The target was a carrier domain-containing protein from Methylogaea oryzae, or possibly one domain of it: MKEEILAKVAEYIINAGDLKLKPEEVTENLSLKDDLDLDSVGSLTAIMDLEEHYDIVVEDKQLLGLQTVGDVVALIESGLAAKS

The starting design was a minibinder of 93 residues: SNKTPAEKAEIQKKADKIKDLVLKLLKEGTPIPEAAELLRKELEKEGVPEKVIDIFVRHAKLAFFIFKSGSGIPAETVARKAGKFLAQQLIKQ

Co-folded model of the target and the binder:
Amino acid sequence: MKEEILAKVAEYIINAGDLKLKPEEVTENLSLKDDLDLDSVGSLTAIMDLEEHYDIVVEDKQLLGLQTVGDVVALIESGLAAKS
Amino acid sequence: SNKTPAEKAEIQKKADKIKDLVLKLLKEGTPIPEAAELLRKELEKEGVPEKVIDIFVRHAKLAFFIFKSGSGIPAETVARKAGKFLAQQLIKQ
Repeated sequence: MKEEILAKVAEYIINAGDLKLKPEEVTENLSLKDDLDLDSVGSLTAIMDLEEHYDIVVEDKQLLGLQTVGDVVALIESGLAAKS
Repeated sequence: SNKTPAEKAEIQKKADKIKDLVLKLLKEGTPIPEAAELLRKELEKEGVPEKVIDIFVRHAKLAFFIFKSGSGIPAETVARKAGKFLAQQLIKQ
């Protein structure tokens, strides 16, 4: 379910960036860099942790181009769809 | 997984060694393929499981690429995050 994916994505983003946010404050429209102050290495870390958590395959170029929380959610959804 | 305090301390020592190596390689401008090989060798010396080595080296190559592409992220920040990532991967084992 998309809401469960969003909650998990928020958890991993907060951890990767050492952010002082509650998970419910992380919405899909937020920019990783501009709204969450998460640098590209932090984004990389969060997404690779999510890749392992969901046991999906994410290609390197997909890891480097994401801009919003919603982009990350969509990436996870796509990876889950591909493995079923 | 359930790690004892002694196991967590050993994991943190390994992660700190790798963080220091990452920092050195970033500051020296080491080419990505060479940096990846040096990191793999050091991880093997530390007894890191092969699966974790593969995961970490992939992260490091991409982090180096981001750093070299002019991201503005300090080398110290990249190295610290790499060390944190490694420690977390080892704790999961």

The site was largely helical. It combined the target's nonpolar V41, L44, M48 and L64 with the acidic D18, D39, D49, E51, E52 and D60, and the binder faced it with helices 3 and 4 and the loop between them. All structures and outcomes here were computed, and no affinity was measured. Each step was compared with the template, the best design up to that point.

## Step 1: position 62

The substitution of L to M at position 62 was predicted to compromise affinity for the target. In helix 3 of the binder, L62 had rested against the target's L44 and D60. Methionine is similarly nonpolar but unbranched and more flexible, so it may have filled that space less well, although the variant could not be placed reliably on the target. Leucine stayed.

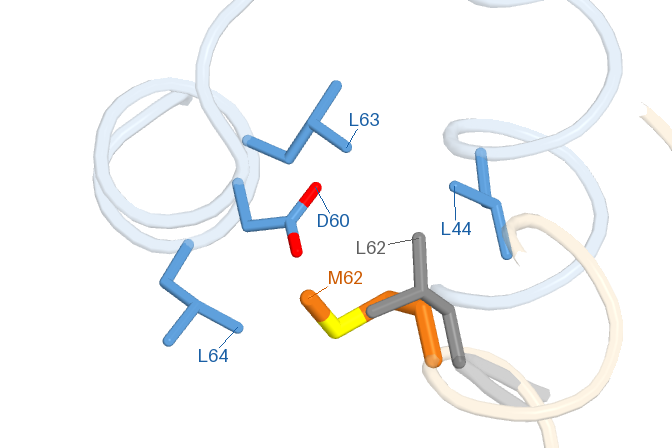
L to M at position 62 near target L44, D60, L63 and L64, with the old side chain in gray, the new one in orange and the target's residues in blue. Here and below, any dashes link polar atoms that lie close in one sampled model; the description keeps to bonds found in a majority of the models.

## Step 2: positions 62 and 88

Together, L to V at position 62 and Q to T at position 88 made the binder stick far less tightly in the prediction. Valine shortened the side chain that met target L44 and D60, while the binder's Q88, in helix 4, had only grazed target N15 and D49. No dependable binding mode emerged, and this step alone could not divide the blame. Neither substitution was kept.

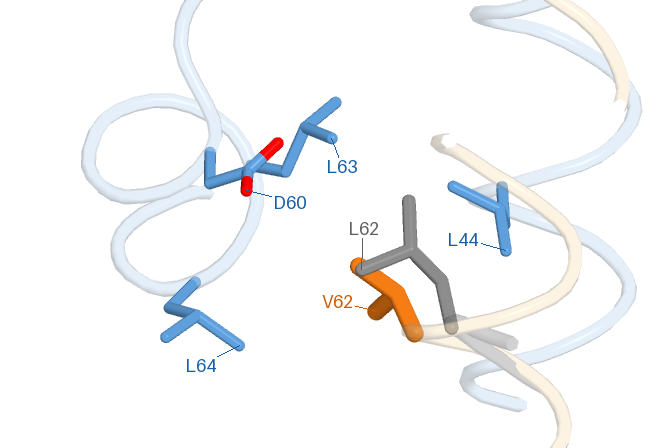
L to V at position 62, with target L44, D60, L63 and L64.

## Step 3: position 88

After Q to K at position 88, the computed affinity was about the same. Lysine replaced glutamine's glancing contacts with a salt bridge to target D49. An ion pair at an interface's edge often gains little over the same charges in water, which may explain the result. The template kept Q88.

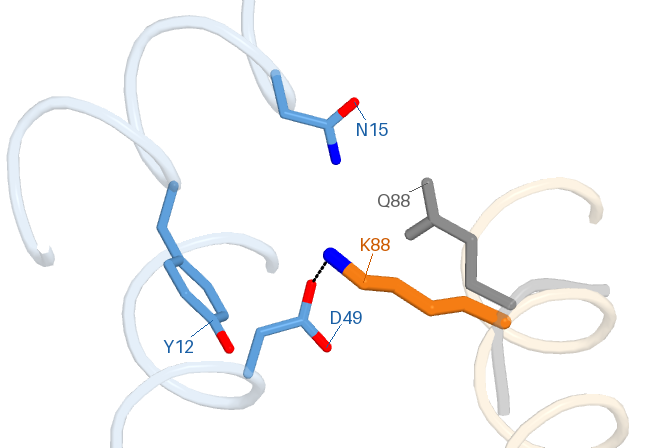
Q to K at position 88, with target Y12, N15 and D49.

## Step 4: position 63

When the binder took on A to W at position 63, the expected result was a large loss of binding. The binder's small A63, in helix 3, had lain directly against target V41. The variant had no credible bound structure, plausibly because an indole ring could not fit where a methyl group had sat. Alanine was retained.

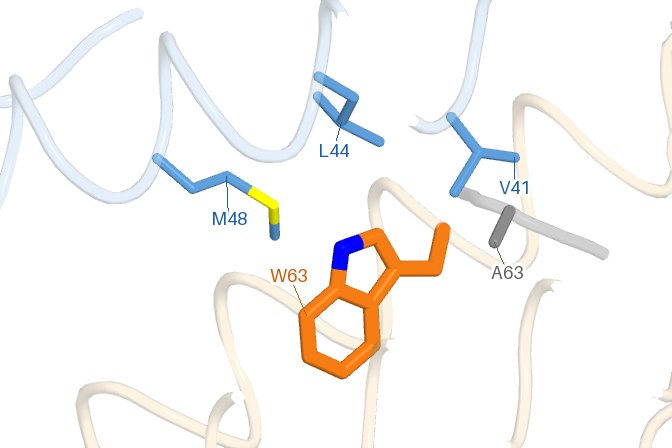
A to W at position 63, with target V41, L44 and M48.

## Step 5: position 65

Set against the template, I in place of F at position 65 was predicted to bind better. The binder's F65, in helix 3, had touched target L64, whereas isoleucine made no persistent contact with the target. In helix 4, binder K92 gained packing against target E52, and F85 lost its packing against target T45 and D49. These contacts did not readily explain the gain. The variant became the template.

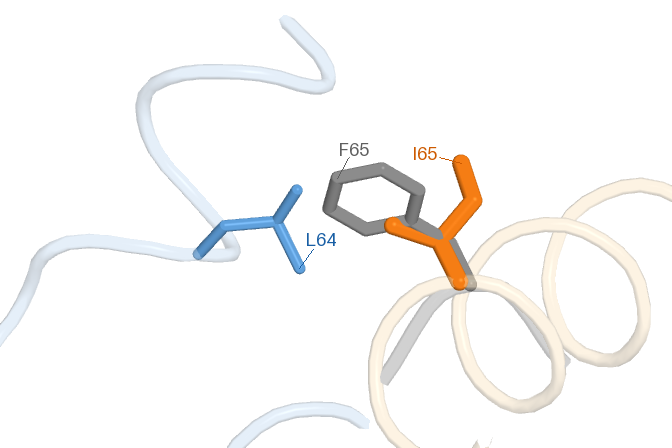
F to I at position 65, with target L64.

## Step 6: positions 58 and 73

Carrying R to Y at position 58 and I to Y at position 73, the binder was modelled to interact far more weakly than the template. Its R58, in helix 3, had lain along target M48, formed salt bridges with E51 and D60, and donated a hydrogen bond to the backbone of V58. Its loop residue I73 had touched target D39. The substitutions removed a positive charge and enlarged the loop residue, but their effects could not be separated, and the variant's placement was uncertain. Both were dropped.

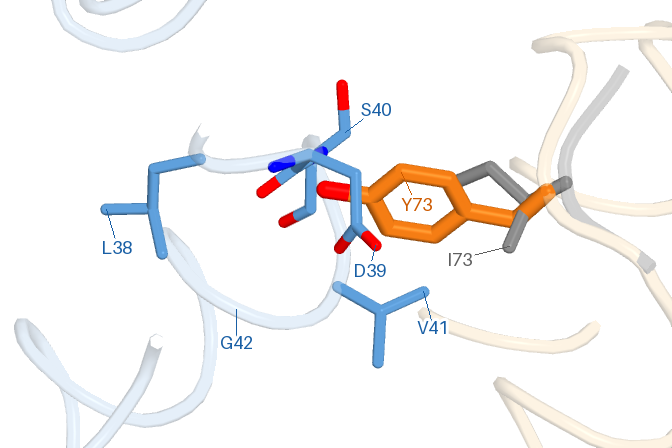
I to Y at position 73, with the variant laid onto the earlier design's pose beside target L38, D39, S40, V41 and G42.

## Step 7: position 81

The substitution of K to M at position 81 severely compromised predicted affinity. In helix 4, the binder's K81 had paired with target D39 and packed against V41. Methionine offered a similar length but no charged or strongly hydrogen-bonding tip. Although no trustworthy complex was obtained, the loss suggested that D39 needed a polar partner. Lysine remained.

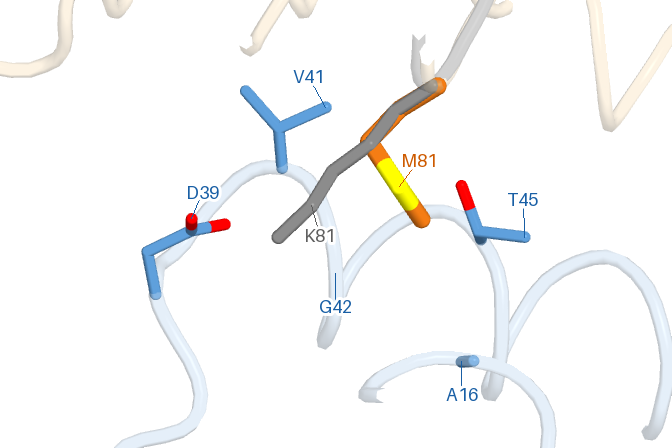
K to M at position 81, with the variant laid onto the earlier design's pose beside target A16, D39, V41, G42 and T45.

## Step 8: position 62

Put simply, L to V at position 62 was predicted to make the binder stick much less tightly. In this template, L62 reached target L44, D60 and L64. Valine is shorter and less favorable in a helix, and the variant again lacked a reliable pose. This substitution was damaging by itself, so it could have accounted for step 2 without any contribution from position 88. It was discarded.

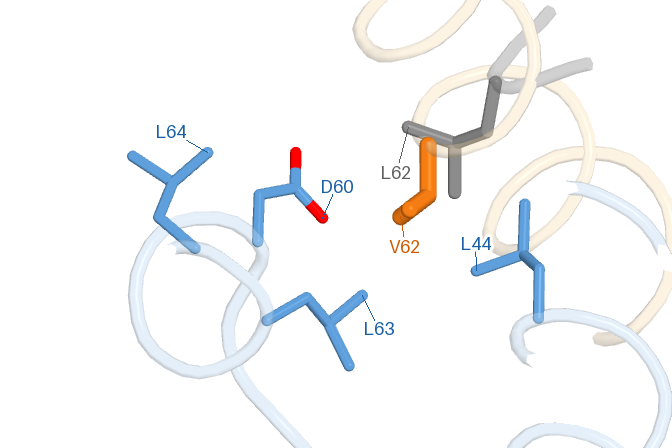
L to V at position 62, with target L44, D60, L63 and L64.

## Step 9: positions 58 and 81

After R to H at position 58 and K to V at position 81, the computed affinity was far lower. Histidine is shorter than arginine and mostly neutral, a poor match for target E51 and D60, while valine could offer no polar group to target D39. Either might have caused the loss, and no convincing complex was available to distinguish them. The template was unchanged.

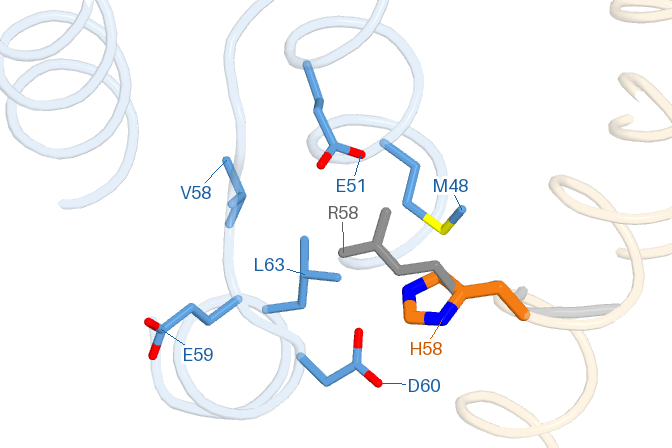
R to H at position 58, with the variant laid onto the earlier design's pose beside target M48, E51, V58, E59, D60 and L63.

## Step 10: position 89

When the binder took on Q to R at position 89, the expected result was an improvement in binding. In helix 4, Q89 had formed hydrogen bonds with target D49 and E52. Arginine turned these into salt bridges, its broad, charged tip apparently suiting the neighboring carboxylates. Binder K92 gave up its contacts with E52, and I66 gained packing against target L44. R89 was carried forward.

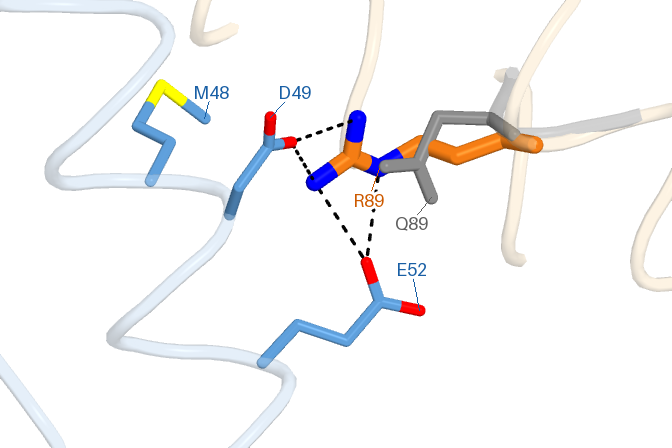
Q to R at position 89, with target M48, D49 and E52.

## Step 11: position 58

Compared with the template, the substitution of R to K at position 58 was predicted to be far worse for binding. Lysine preserved the packing against target M48 and the salt bridges with E51 and D60, but lost the hydrogen bond to the backbone of V58. Binder R89 gained contacts with the target's M48 backbone and E52, without rescuing the result. Charge alone thus seemed insufficient, and arginine's reach and spread of hydrogen-bond donors probably mattered. R58 stayed.

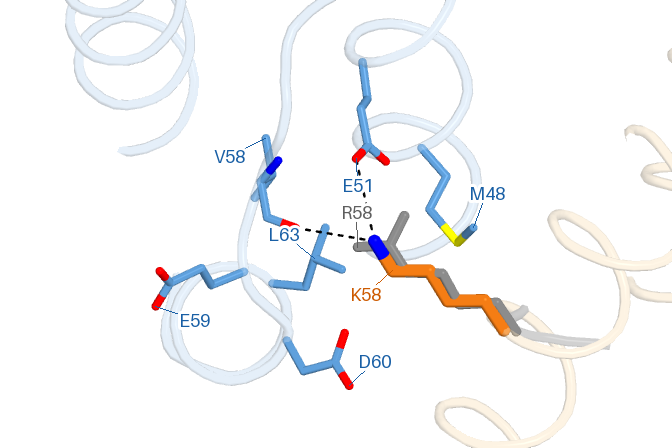
R to K at position 58, with target M48, E51, V58, E59, D60 and L63.

## Step 12: position 62

Carrying L to R at position 62, the binder formed a weaker modelled interaction than the template. The new arginine touched target L44 and L63, paired with E51 and D60, and bonded to the backbone of V58. However, binder R58 lost its own links to D60 and V58, and A63 left target V41, although I73 gained contact with target S40. The newcomer appeared to compete with R58 for the same partners while giving up leucine's contact with target L64. It was not kept.

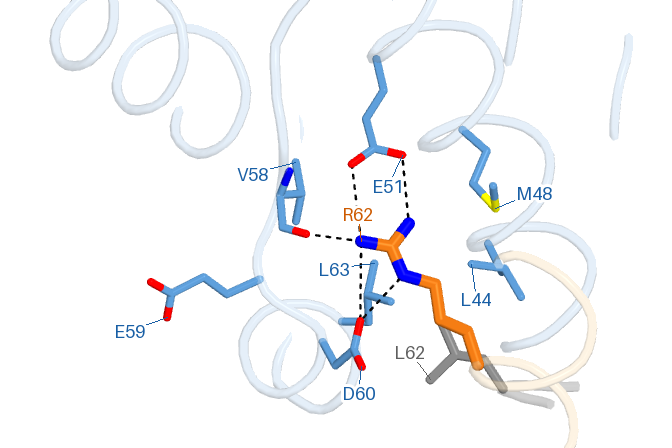
L to R at position 62, with target L44, M48, E51, V58, E59, D60 and L63.

## Step 13: position 89

The substitution of R to L at position 89 was computed to compromise affinity heavily. Leucine lost the salt bridges with target D49 and E52 and only brushed E52, while binder A63 lost contact with target V41. Together with step 10, this suggested that the acidic pair preferred a polar partner, ideally a positive one. Arginine was retained.

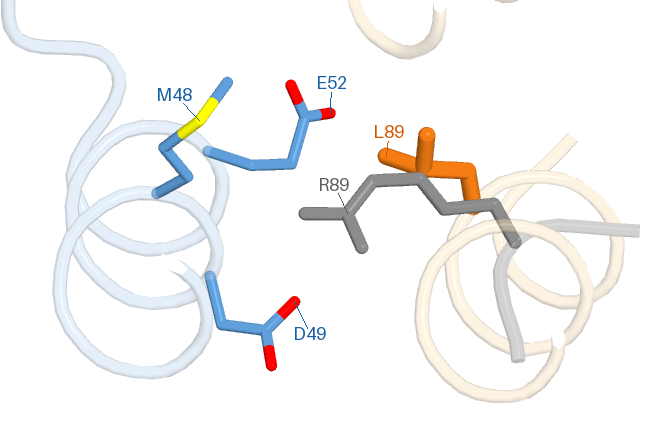
R to L at position 89, with target M48, D49 and E52.

## Step 14: position 62

In the prediction, E in place of L at position 62 made the binder stick far less tightly. Glutamate still touched target L44, but it lost L64 and brought a negative charge close to D60. Binder A63 again left target V41, while R89 gained a hydrogen bond to the target's M48 backbone. Repulsion probably added to the cost of losing leucine's fit. The template kept L62.

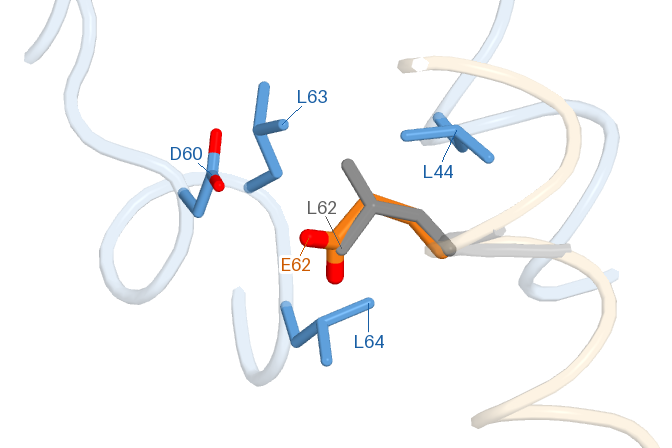
L to E at position 62, with target L44, D60, L63 and L64.

## Step 15: position 58

After R to W at position 58, the predicted affinity was much lower. Tryptophan might in principle have packed against target M48, but it had no charge for E51 and D60 and needed considerable room. The variant could not be positioned with confidence, so this explanation remained an inference. Arginine stayed.

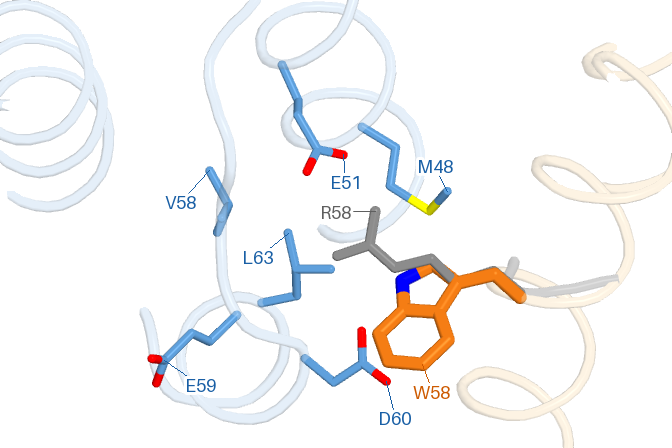
R to W at position 58, with the variant laid onto the earlier design's pose beside target M48, E51, V58, E59, D60 and L63.

## Step 16: positions 59 and 81

When the binder took on H to F at position 59 and K to H at position 81, the expected result was improved binding. In helix 3, H59 had touched target L44 and M48 and formed a hydrogen bond with T45. Phenylalanine gave up that bond but covered V41, L44, T45 and M48, a largely nonpolar patch suited to its ring.

At position 81, histidine exchanged lysine's salt bridge for hydrogen bonds to target D39 and the backbone of G42, and packed against D39, V41 and G42. Unlike methionine in step 7, it still gave D39 a polar partner. Elsewhere, binder I73 moved from target V41 to S40, and I66 lost target L44. Neither substitution was tested alone, so the credit belonged to the pair, and both entered the template.

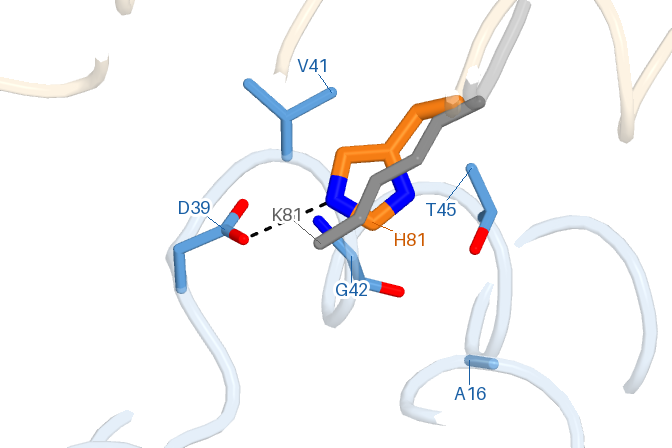
K to H at position 81, with target A16, D39, V41, G42 and T45.

## Step 17: position 58

Relative to the template, the substitution of R to Q at position 58 was predicted to bind far worse. Glutamine kept the packing against target M48 but lost the salt bridges with E51 and D60 and the bond to the V58 backbone. A shorter, neutral side chain apparently could not serve this acidic cluster. R58 remained.

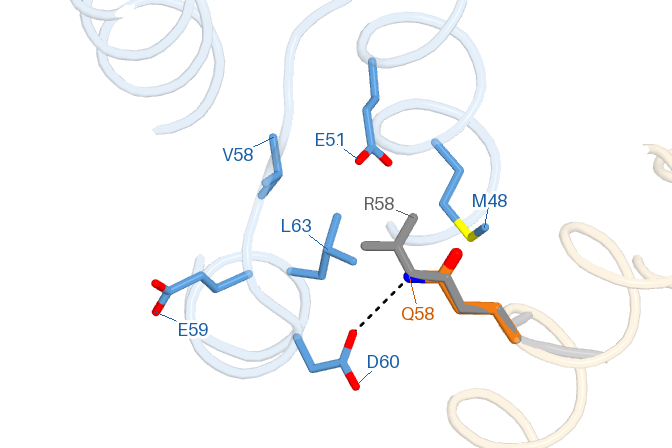
R to Q at position 58, with target M48, E51, V58, E59, D60 and L63.

## Step 18: position 55

Carrying I to T at position 55, the binder formed a modelled interaction that roughly matched the template's. In helix 3, I55 had only skimmed target M48, and threonine skimmed M48 and E52. Such marginal contact probably left little to gain or lose. The substitution was not adopted.

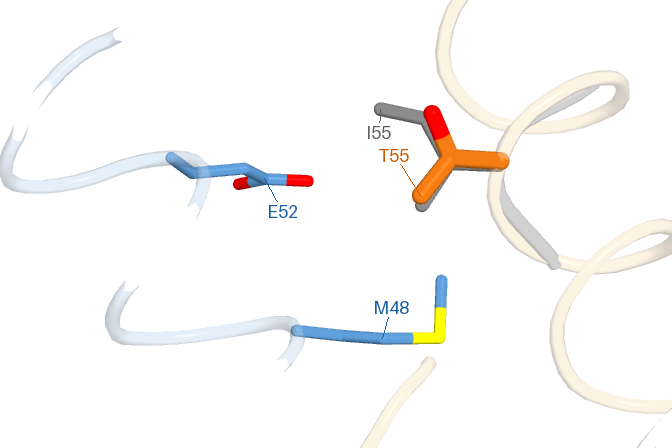
I to T at position 55, with target M48 and E52.

## The final design

The best design was the template from step 16: SNKTPAEKAEIQKKADKIKDLVLKLLKEGTPIPEAAELLRKELEKEGVPEKVIDIFVRFAKLAFIIFKSGSGIPAETVARHAGKFLAQRLIKQ

It differed from the start by H to F at position 59, F to I at position 65, K to H at position 81 and Q to R at position 89. Its interface was modelled with confidence, and it was predicted to bind far better than the starting design.

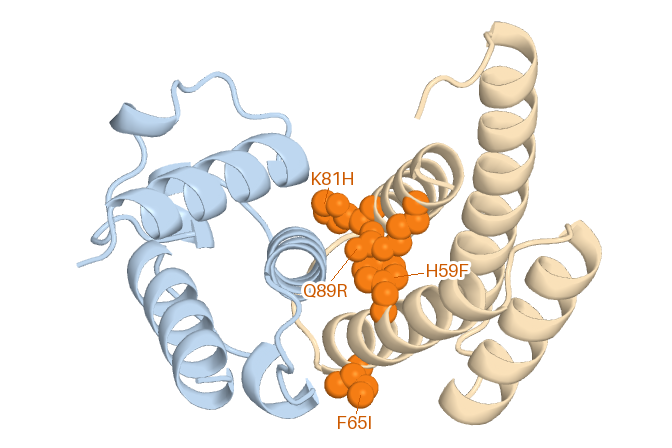
The whole final complex, with the target in pale blue, the binder in pale orange and the side chains that differ from the start as orange spheres.

## What the target favored

The predictions favored a closely fitted nonpolar center flanked by partners for the target's acidic residues. At the center, over target V41, L44, T45, M48 and L64, they favored leucine at binder position 62, a small residue at 63 and, in combination with H81, phenylalanine at 59. Binder I66, I73, V78 and F85 supplied further packing, though none was tested alone. Isoleucine was preferred to phenylalanine at 65, for reasons the contacts left unclear.

On the flanks, the predictions favored arginine at binder position 58 for target E51, D60 and the V58 backbone, and arginine at 89 for target D49 and E52. Position 81 appeared to need a hydrogen-bond donor for target D39, while binder K84, never varied, paired with target D18. The peripheral positions 55 and 88 each tolerated a change without predicted benefit.

The predictions argued against replacing R58, even with lysine, against a bulky ring at 63, and against nonpolar side chains at 81 or 89. At position 62 they disfavored a shorter or more flexible residue, an arginine competing with R58, and a negative charge beside the target's D60.